Antibody Fv variants against a halobacterial winged helix-turn-helix protein

Target, a winged helix-turn-helix domain-containing protein from Halobacteria: MCTGAHRSPTADQPPSIDGSPPSVKLVYKTLEYEGPLTQKQLVEQTNLARPTVSNALSELERDGLVSERFYVQDARQRLYVLETDG

Starting Fv, numbered sequentially along each chain: VH: EVQLVESGGGLVKPGGSLRLSCAASGFTFSDHIMHWVRQTPEKRLEWVATINSAGDKTYFPDSVKGRFTISRDNAKNSLYLQMNSLRAEDTAVYYCARFITIYDDGRTINKDVWGQGTTVTVSS VL: DIVMTQTPLSLSVTPGQPASISCKSSQRLLNDKGNYTLNWYLQKPGQSPQLLIYYASNRASGVPDRFSGSGSGTDFTLKISRVEAEDVGVYYCMQTLMVPLTFGGGTKVEIK

Predicted complex (target, then binder):
């Protein structure tokens, strides 16, 4: 039986965040379902404090799971996107 | 009338350099993010560079990062692309462009503007 | 990077008949204002690209009403209700949500 191709791309939590704090997991999942998002949108959607979101993004960026991009609408804000394929 | 006019294209050998210029008129140039986009001989459109309105933040794709520099002179309503270490794959028509933006209140105050392009050919 | 996949690669259309062009993005193109930042361009022979549709569904100034855009999420469509001779050229979609800005591969439209 082929294992769930429809589950593999988005539904499963990747092994690299299994040991991460709940805030990191929440930010990751929010980006998975609603991304790409700005830090402001992540604060709004997660209800986490801004420093908590910032720290979670930094951890995810260090792990190569999230990257930031220039946000065309407001150059002072960053747009965060999951790196699913690298 | 809003207008962008590119200049500075030409024939150059691999490893050479060119500086493209873009003259803007008919709008407040200093308010806008500006871009360079190129069109290859195969008719693919490729983004090349972006610069913010103040000129202090710039962005490039990996294909040109480290070789190309974008700059602007807001007093002269001018945008520039310095292209160094040119390669055959840089052969293209180069456009400067201002893309449409919708403000926070939903107003659209600008339309898309593209120049007519300037041709860069990188060949031995 | 956001990959923009355009289909078909070419269309040969009898004048007066409809045409439909698809653009699919590898990620959602929704910005924080609720707009899909997907634009459609026509490049007529010998000309620079010209804007037809901005933010998925809004017709640019001076563009005939036979052009319409639709779509949401990752799936976008440009429709021409009745193709005319001046509609010949290459059509491109482009996303402007984030850098690198990326274009579809183009759809060549010609009159049969």
């Amino acid at each position: 039986m082929c294992t769930g191709a429809h589950r593999s791309p988005t539904a499963d939590q990747p092994p690299s965040i299994d040991g991460s704090p709940p805030s990191v997991k929440l930010v990751y999942k929010t980006l998975e379902y609603e991304g790409p998002l700005t830090q402001k949108q992540l604060v709004e959607q997660t209800n986490l404090a801004r420093p908590t979101v910032s720290n979670a993004l930094s951890e995810l960026e260090r792990d190569g799971l999230v990257s930031e991009r220039f946000y065309v609408q407001d150059a002072r804000q960053r747009l965060y996107v999951l790196e699913t394929d690298g | 009338e809003v207008q962008l006019v590119e200049s500075g294209g030409g024939l150059v050998k691999p490893g050479g350099s060119l500086r493209l210029s873009c003259a803007a008129s008919g709008f407040t140039f200093s308010d806008h993010i500006m871009h360079w986009v190129r069109q290859t001989p195969e008719k693919r459109l490729e983004w090349v560079a972006t610069i913010n309105s103040a000129g202090d933040k710039t962005y490039f794709p990996d294909s040109v990062k480290g070789r190309f520099t974008i700059s602007r002179d807001n007093a002269k309503n001018s945008l520039y692309l310095q292209m160094n270490s040119l390669r055959a794959e840089d052969t293209a028509v180069y456009y400067c462009a201002r893309f449409i933006t919708i403000y926070d209140d939903g107003r659209t105050i600008n339309k898309d503007v593209w120049g007519q392009g300037t041709t860069v050919t990188v060949s031995s | 990077d956001i990959v923009m996949t355009q289909t078909p690669l070419s269309l040969s259309v009898t004048p007066g008949q409809p045409a439909s062009i698809s653009c699919k993005s590898s990620q959602r193109l929704l910005n924080d204002k609720g707009n899909y930042t997907l634009n459609w361009y026509l490049q007529k022979p010998g000309q620079s690209p010209q804007l037809l549709i901005y933010y998925a569904s809004n017709r640019a100034s001076g563009v005939p009403d036979r052009f319409s855009g639709s779509g949401s999420g990752t799936d976008f469509t440009l429709k021409i209700s009745r193709v005319e001779a001046e509609d010949v050229g290459v059509y491109y979609c482009m996303q402007t949500l984030m850098v690198p800005l990326t274009f579809g591969g183009g759809t060549k439209v010609e009159i049969k």

All structures and outcomes described here were predicted by computation, and none was measured.

Step 1. The first variant was VH T50V with VL Q27V+V99Q, spanning CDR-H2, L1 and L3. The starting Fv had no reliable pose, so the old residues had no assignable contacts. As a binder, the variant was predicted to be inferior to this parent sequence. It too lacked a dependable pose, leaving the decline unexplained.

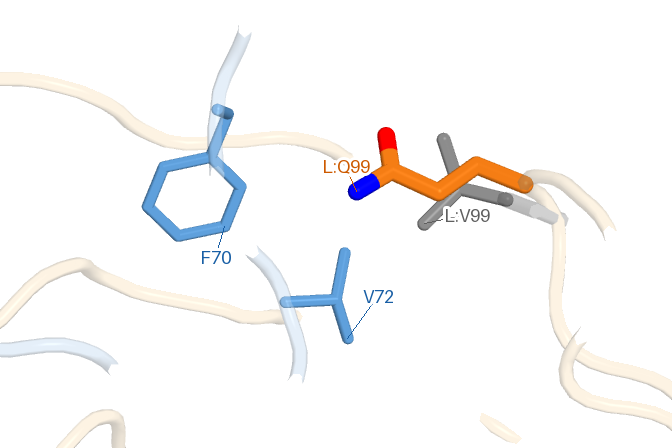
VL V99Q near target F70 and V72, with the old binder laid onto the new pose, the old side chain gray, the new one orange and target residues blue. Each close-up shows one of several predicted models, with close polar atoms joined by dashes; a bond that most other predictions lack is treated as absent in the text.

Step 2. VH Y59Q with VL R28L+P100S replaced an aromatic ring in CDR-H2, a charge in L1 and a proline in L3, none with known partners. This yielded a binder expected to grip the target less firmly than the parent sequence. Its placement stayed too uncertain to suggest why.

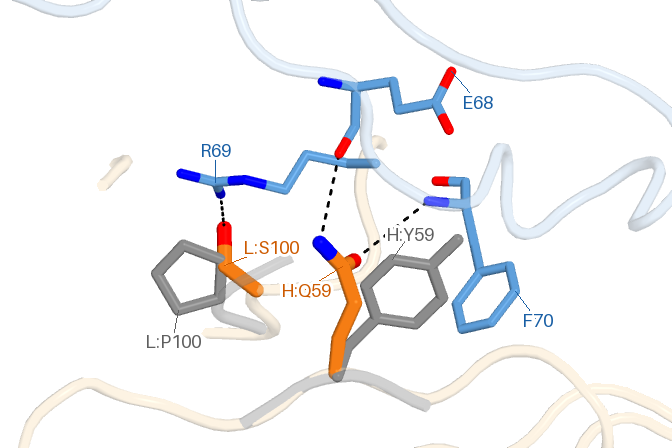
VH Y59Q and VL P100S near target E68, R69 and F70, with the old binder superposed on the new pose.

Step 3. VL Q27V+Y55L+L97F changed a residue in each light-chain CDR, again with no prior contacts to go on. In the model, the variant engaged the target less strongly than the parent sequence did. No trustworthy complex emerged, and the mutations' effects could not be separated.

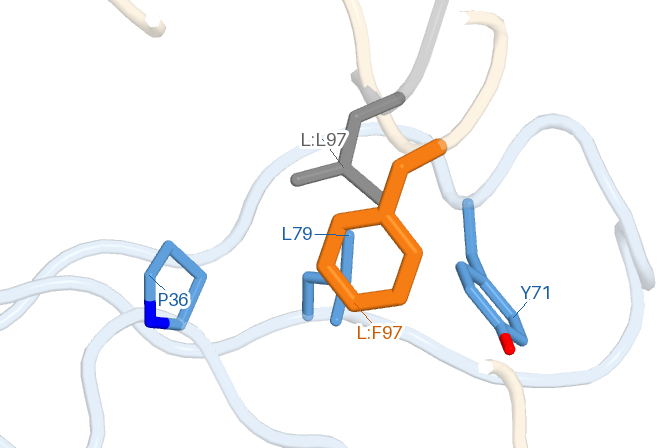
VL L97F beside target P36, Y71 and L79.

Step 4. VL R28K+L97I+V99E combined conservative swaps in CDR-L1 and L3 with a new acid in L3, still on the unplaced starting Fv. Binding was expected to fall. The orientation remained unresolved, and the parent sequence was retained.

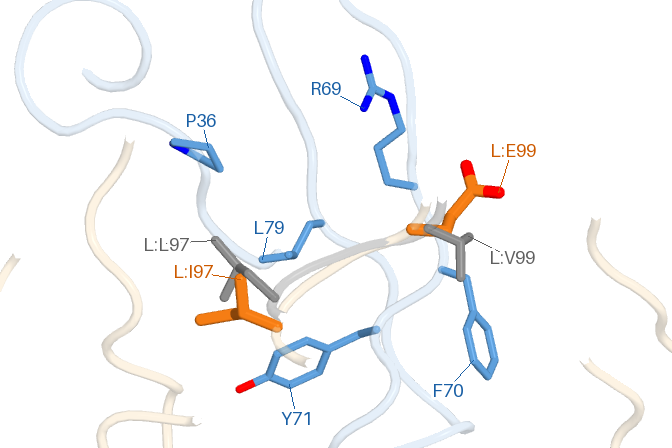
VL L97I+V99E with target P36, R69, F70, Y71 and L79.

Step 5. VL T37A trimmed a CDR-L1 threonine, whose contacts were likewise undefined, to a methyl side chain. With this mutation, predicted binding improved greatly, and the variant became the parent sequence. The Fv now adopted a well-defined pose, with VL A37 against target Q73. Threonine's branch close to the backbone may have crowded that glutamine or distorted the CDR, although there was no reliable earlier pose to check this against.

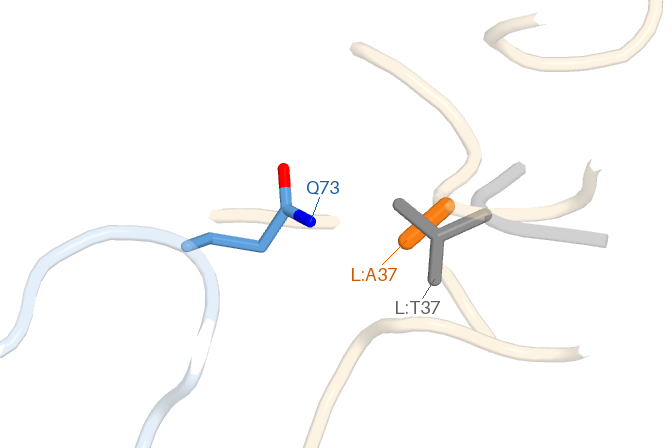
VL T37A next to target Q73.

Step 6. VL Y55K+M98V replaced the CDR-L2 tyrosine hydrogen-bonded to target Q73 and the L3 methionine lying on target strand residues R69 and L79. The predictions made this binder far inferior to the parent sequence. It could no longer be placed reliably. Flexible, charged lysine is probably a poor substitute for tyrosine, and valine lacks methionine's reach, but either could have been responsible.

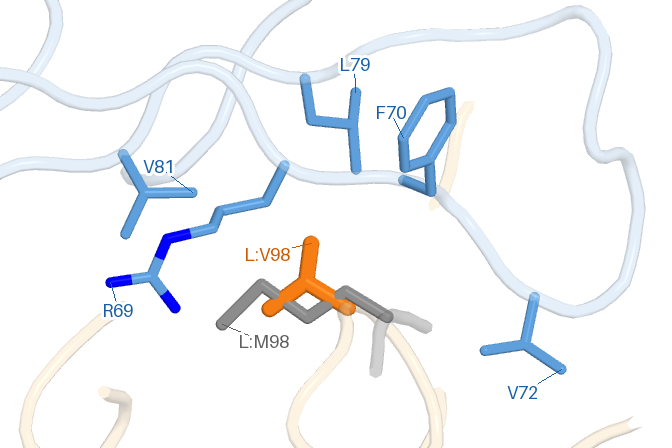
VL M98V with target R69, F70, V72, L79 and V81.

Step 7. Next came VL N31F+M98L+V99M. In CDR-L1, N31 had touched target Y71 and hydrogen-bonded to Q73; in L3, M98 had rested on target R69 and L79, while V99 had packed and paired backbones with target F70. The modelled grip was less firm than that of the parent sequence. The pose shifted: VL F31 met target Q73 without a hydrogen bond, VL L98 only grazed the strands, and VL M99 kept the packing but lost the backbone pairing. A salt bridge from VL D1 to target R69 disappeared, and one formed between VH D104 and target K40, apparently without offsetting the light chain's losses.

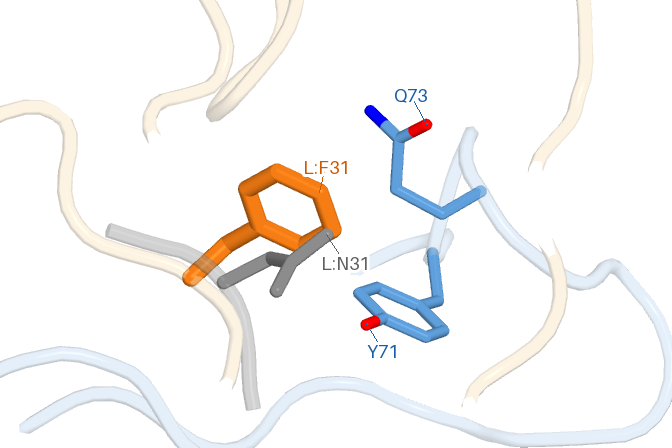
VL N31F near target Y71 and Q73, with the old binder overlaid on the new pose.

Step 8. VL Q27L+L97D altered two neighbours of target P36. VL L97 had also packed against target Y71 and L79 and shared a main-chain hydrogen bond with target V72. The variant was predicted to engage far less strongly than the parent sequence. No credible pose survived. A carboxylate in that hydrophobic patch was the likelier cause, since burying charge is costly, though neither mutation was tested alone.

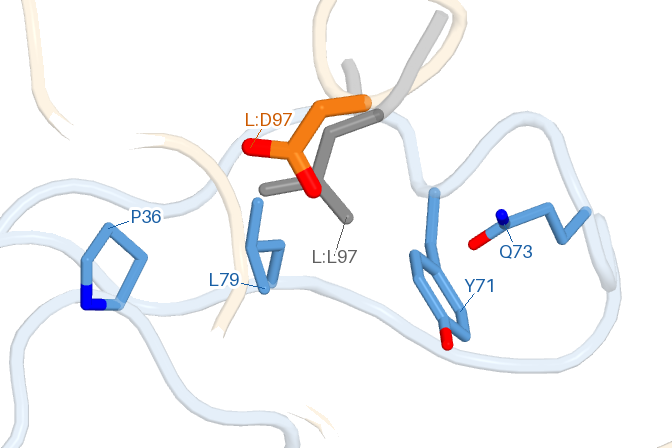
VL L97D among target P36, Y71, Q73 and L79.

Step 9. VH K57E+Y103D+D112N redistributed charge. In CDR-H2, K57 had sat near the similarly positive target R78, while neither H3 residue had made a persistent contact. The model expected binding to rise, and all three mutations entered the parent sequence. VH E57 formed a salt bridge with target R78, and new packing joined VH I33 to target F70 and VL Y55 to target Q73. VH D103 and N112 had no steady partners, so turning repulsion into attraction at VH 57 was a plausible, though unisolated, explanation.

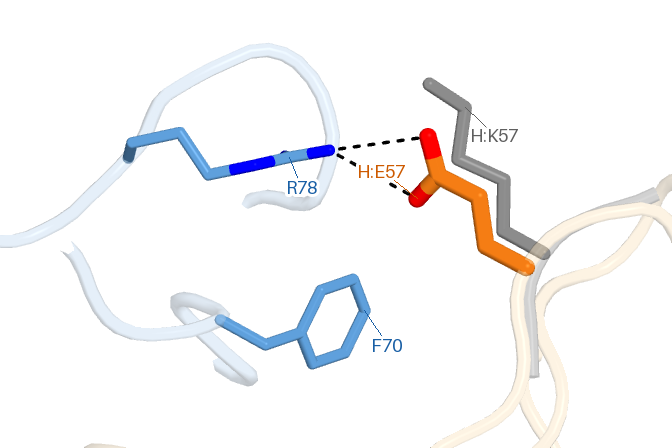
VH K57E with target F70 and R78.

Step 10. VL P100Y put a large aromatic in place of a CDR-L3 proline that had only brushed target R69. Computed binding weakened sharply relative to the parent sequence. The pose became indeterminate. Despite its slight contact, proline may have held the preceding residues in shape for backbone pairing with the target, or tyrosine may simply not have fitted.

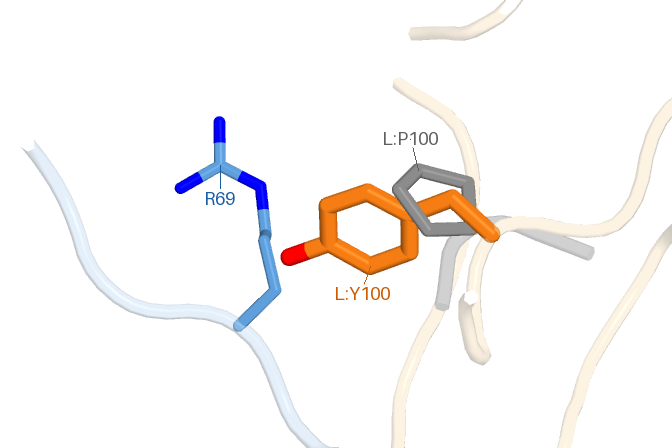
VL P100Y beside target R69.

Step 11. VL A37H+Y55N+T96I changed the surroundings of target Q73, which had packed against VL A37 and Y55 and hydrogen-bonded with VL Y55 and CDR-L3 T96. In predicted binding, the result was much inferior to the parent sequence. VL H37 still touched the glutamine, but VL N55 lost steady contact and VL I96 lay against target V72 instead. Hydrogen bonds from VL N31 and D32 to target Q73 and Y71, respectively, also went. Dismantling this polar network probably accounted for the drop.

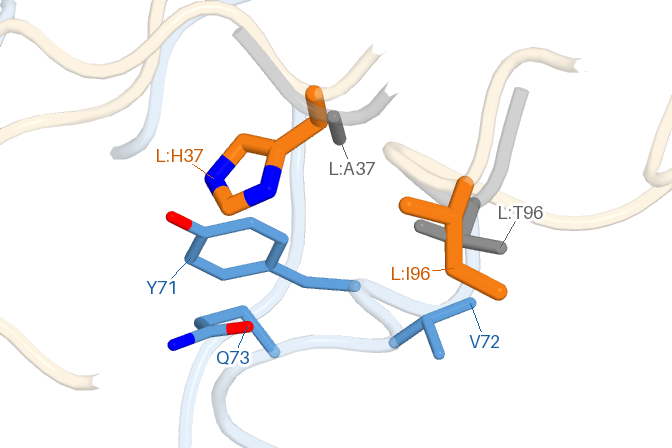
VL A37H+T96I around target Y71, V72 and Q73.

Step 12. VL N31D swapped the amide that had contacted target Y71 and hydrogen-bonded to Q73 for an acid of similar shape. It gave a binder predicted to hold the target far less firmly than the parent sequence. VL D31 stayed on target Y71, but target Q73 lost its contacts with VL positions 31, 37 and 96, while VL M98 picked up target P36. Aspartate, like the earlier phenylalanine, offers no side-chain hydrogen-bond donor, suggesting that the amide helped to position the glutamine.

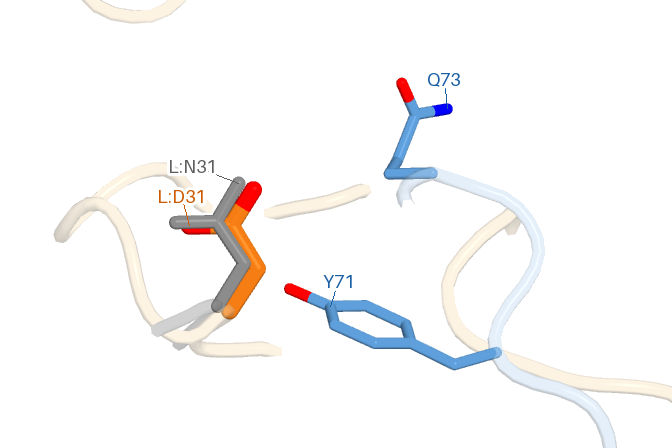
VL N31D with target Y71 and Q73.

Step 13. VL R28K+T96P+L101I replaced an arginine that had bound both the carboxylate and backbone of target helix residue E34, the threonine bonded to target Q73, and a CDR-L3 leucine skimming target V72. The modelled variant engaged about as strongly as the parent sequence, which was kept. VL K28 preserved the salt bridge and bonded to the backbone of target Y33 instead. VL P96 retained the backbone-mediated bond to target Q73 but not the side-chain one, and VL I101 packed against target V72. The threonine hydroxyl thus seemed dispensable, or its loss was compensated.

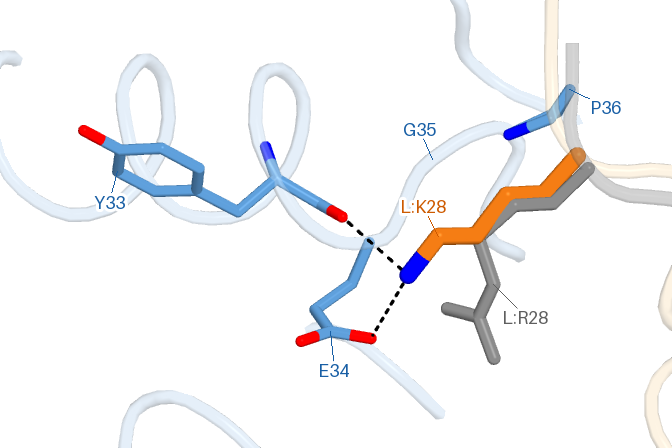
VL R28K alongside target Y33, E34, G35 and P36.

Step 14. VL R28L+T96N+M98N exchanged the arginine paired with target E34, the threonine at target Q73 and the methionine covering target R69, L79 and V81. Binding was expected to fall well below that of the parent sequence. VL N96 maintained the hydrogen bonding, but VL L28 scarcely reached target E34 and VL N98 touched only target L79. Contacts from VL D1, Q27 and N31 were also lost. The missing charge and reduced hydrophobic cover were the likelier causes, in unknown proportion.

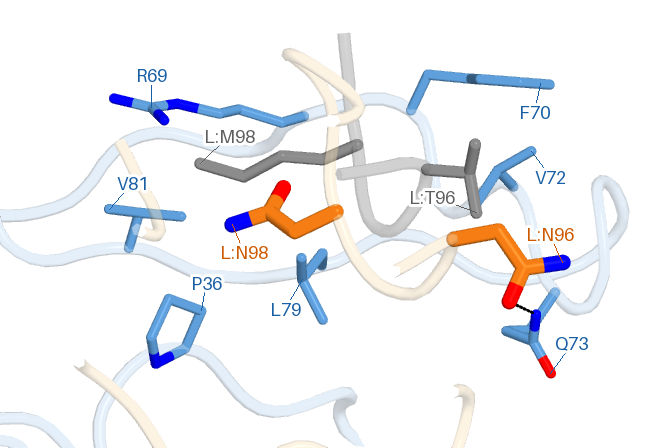
VL T96N+M98N with target residues including R69, Q73, L79 and V81.

Step 15. VH E57Y substituted a neutral aromatic for the glutamate salt-bridged to target R78. With it, predicted binding weakened greatly against the parent sequence. The tyrosine found no lasting partner, and VL N31 came off target Y71. Because this mutation stood alone, it supported the inference that negative charge mattered here, beyond the mere absence of lysine.

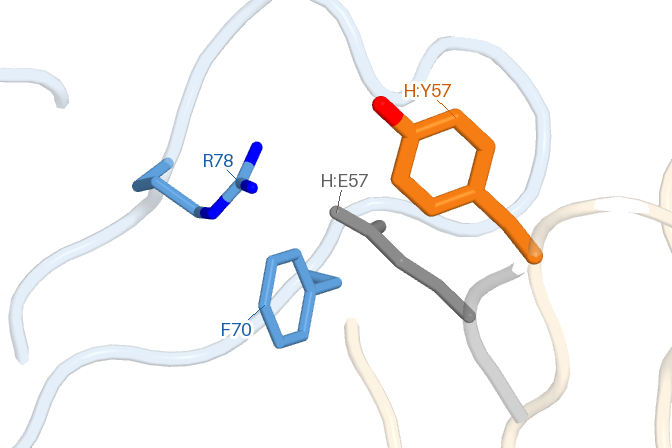
VH E57Y near target F70 and R78.

Step 16. VL Q27L+D32T changed CDR-L1, where Q27 had rested on target P36. VL D32 had packed against target Q41 and Y71 and hydrogen-bonded to target Y71 and Q77, close to the acidic target D74. The variant was predicted to be superior to the parent sequence and replaced it. VL L27 stayed on the proline, and VL T32 kept the contacts with target Q41 and Y71, giving up Q77. VH I100, T101 and I102 gained contacts with target Q73, including backbone hydrogen bonds. Relief of charge repulsion, a more hydrophobic partner for proline, or both may have helped.

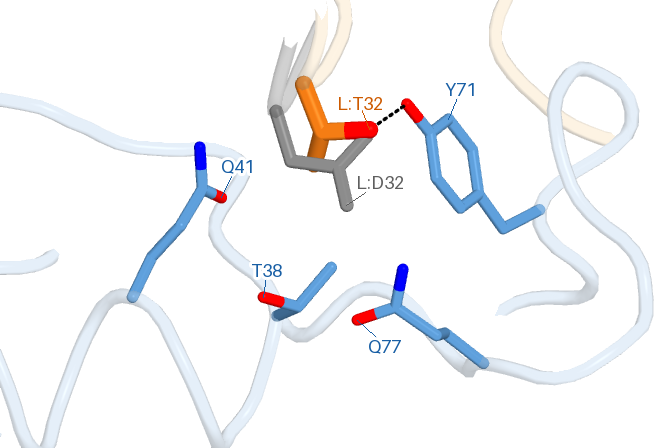
VL D32T with target T38, Q41, Y71 and Q77.

The best design overall carried VH K57E+Y103D+D112N and VL Q27L+D32T+T37A. It had a confidently modelled interface and was predicted to bind far better than the starting Fv.

Its sequence: VH: EVQLVESGGGLVKPGGSLRLSCAASGFTFSDHIMHWVRQTPEKRLEWVATINSAGDETYFPDSVKGRFTISRDNAKNSLYLQMNSLRAEDTAVYYCARFITIDDDGRTINKNVWGQGTTVTVSS VL: DIVMTQTPLSLSVTPGQPASISCKSSLRLLNTKGNYALNWYLQKPGQSPQLLIYYASNRASGVPDRFSGSGSGTDFTLKISRVEAEDVGVYYCMQTLMVPLTFGGGTKVEIK

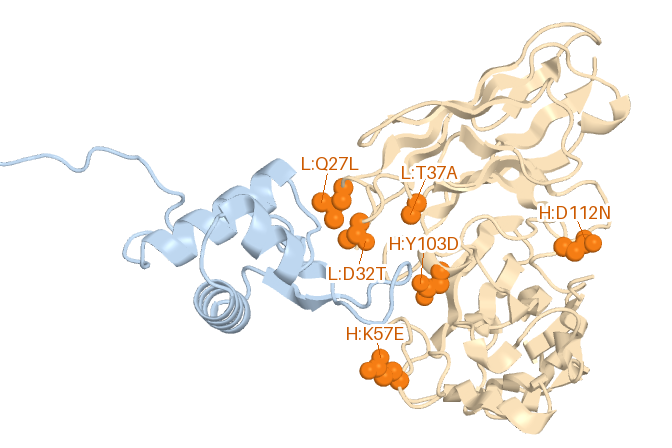
The whole final complex, with the target pale blue, the binder pale orange and side chains that differ from the start as orange spheres.

Taken together, the predictions favored a binder that enclosed target loop residue Q73, using a small alanine at VL 37, an asparagine amide at VL 31, tyrosine at VL 55, and backbone-mediated bonds from VL 96 and CDR-H3. They also favored hydrophobic VL L97, M98 and V99 over target P36, F70, Y71, L79 and V81, with main-chain pairing to target F70 and V72 and proline retained at VL 100. VH I33, T50 and Y59 completed the packing around target F70.

Around this core, the predictions preferred complementary charges: an acid at VH 57 for target R78, and arginine or lysine at VL 28 for target E34. The final model also paired VL D1 with target R69 and VH D103 with target R76, though neither pair was tested separately, and it had a neutral hydrogen-bonding residue at VL 32. On the single-mutation predictions, the choices to avoid were threonine at VL 37, aspartate at VL 31, and tyrosine at VL 100 or VH 57. Combined mutations argued, less directly, against like charges facing target R78 or D74 and against short or polar replacements at VL 97 and 98.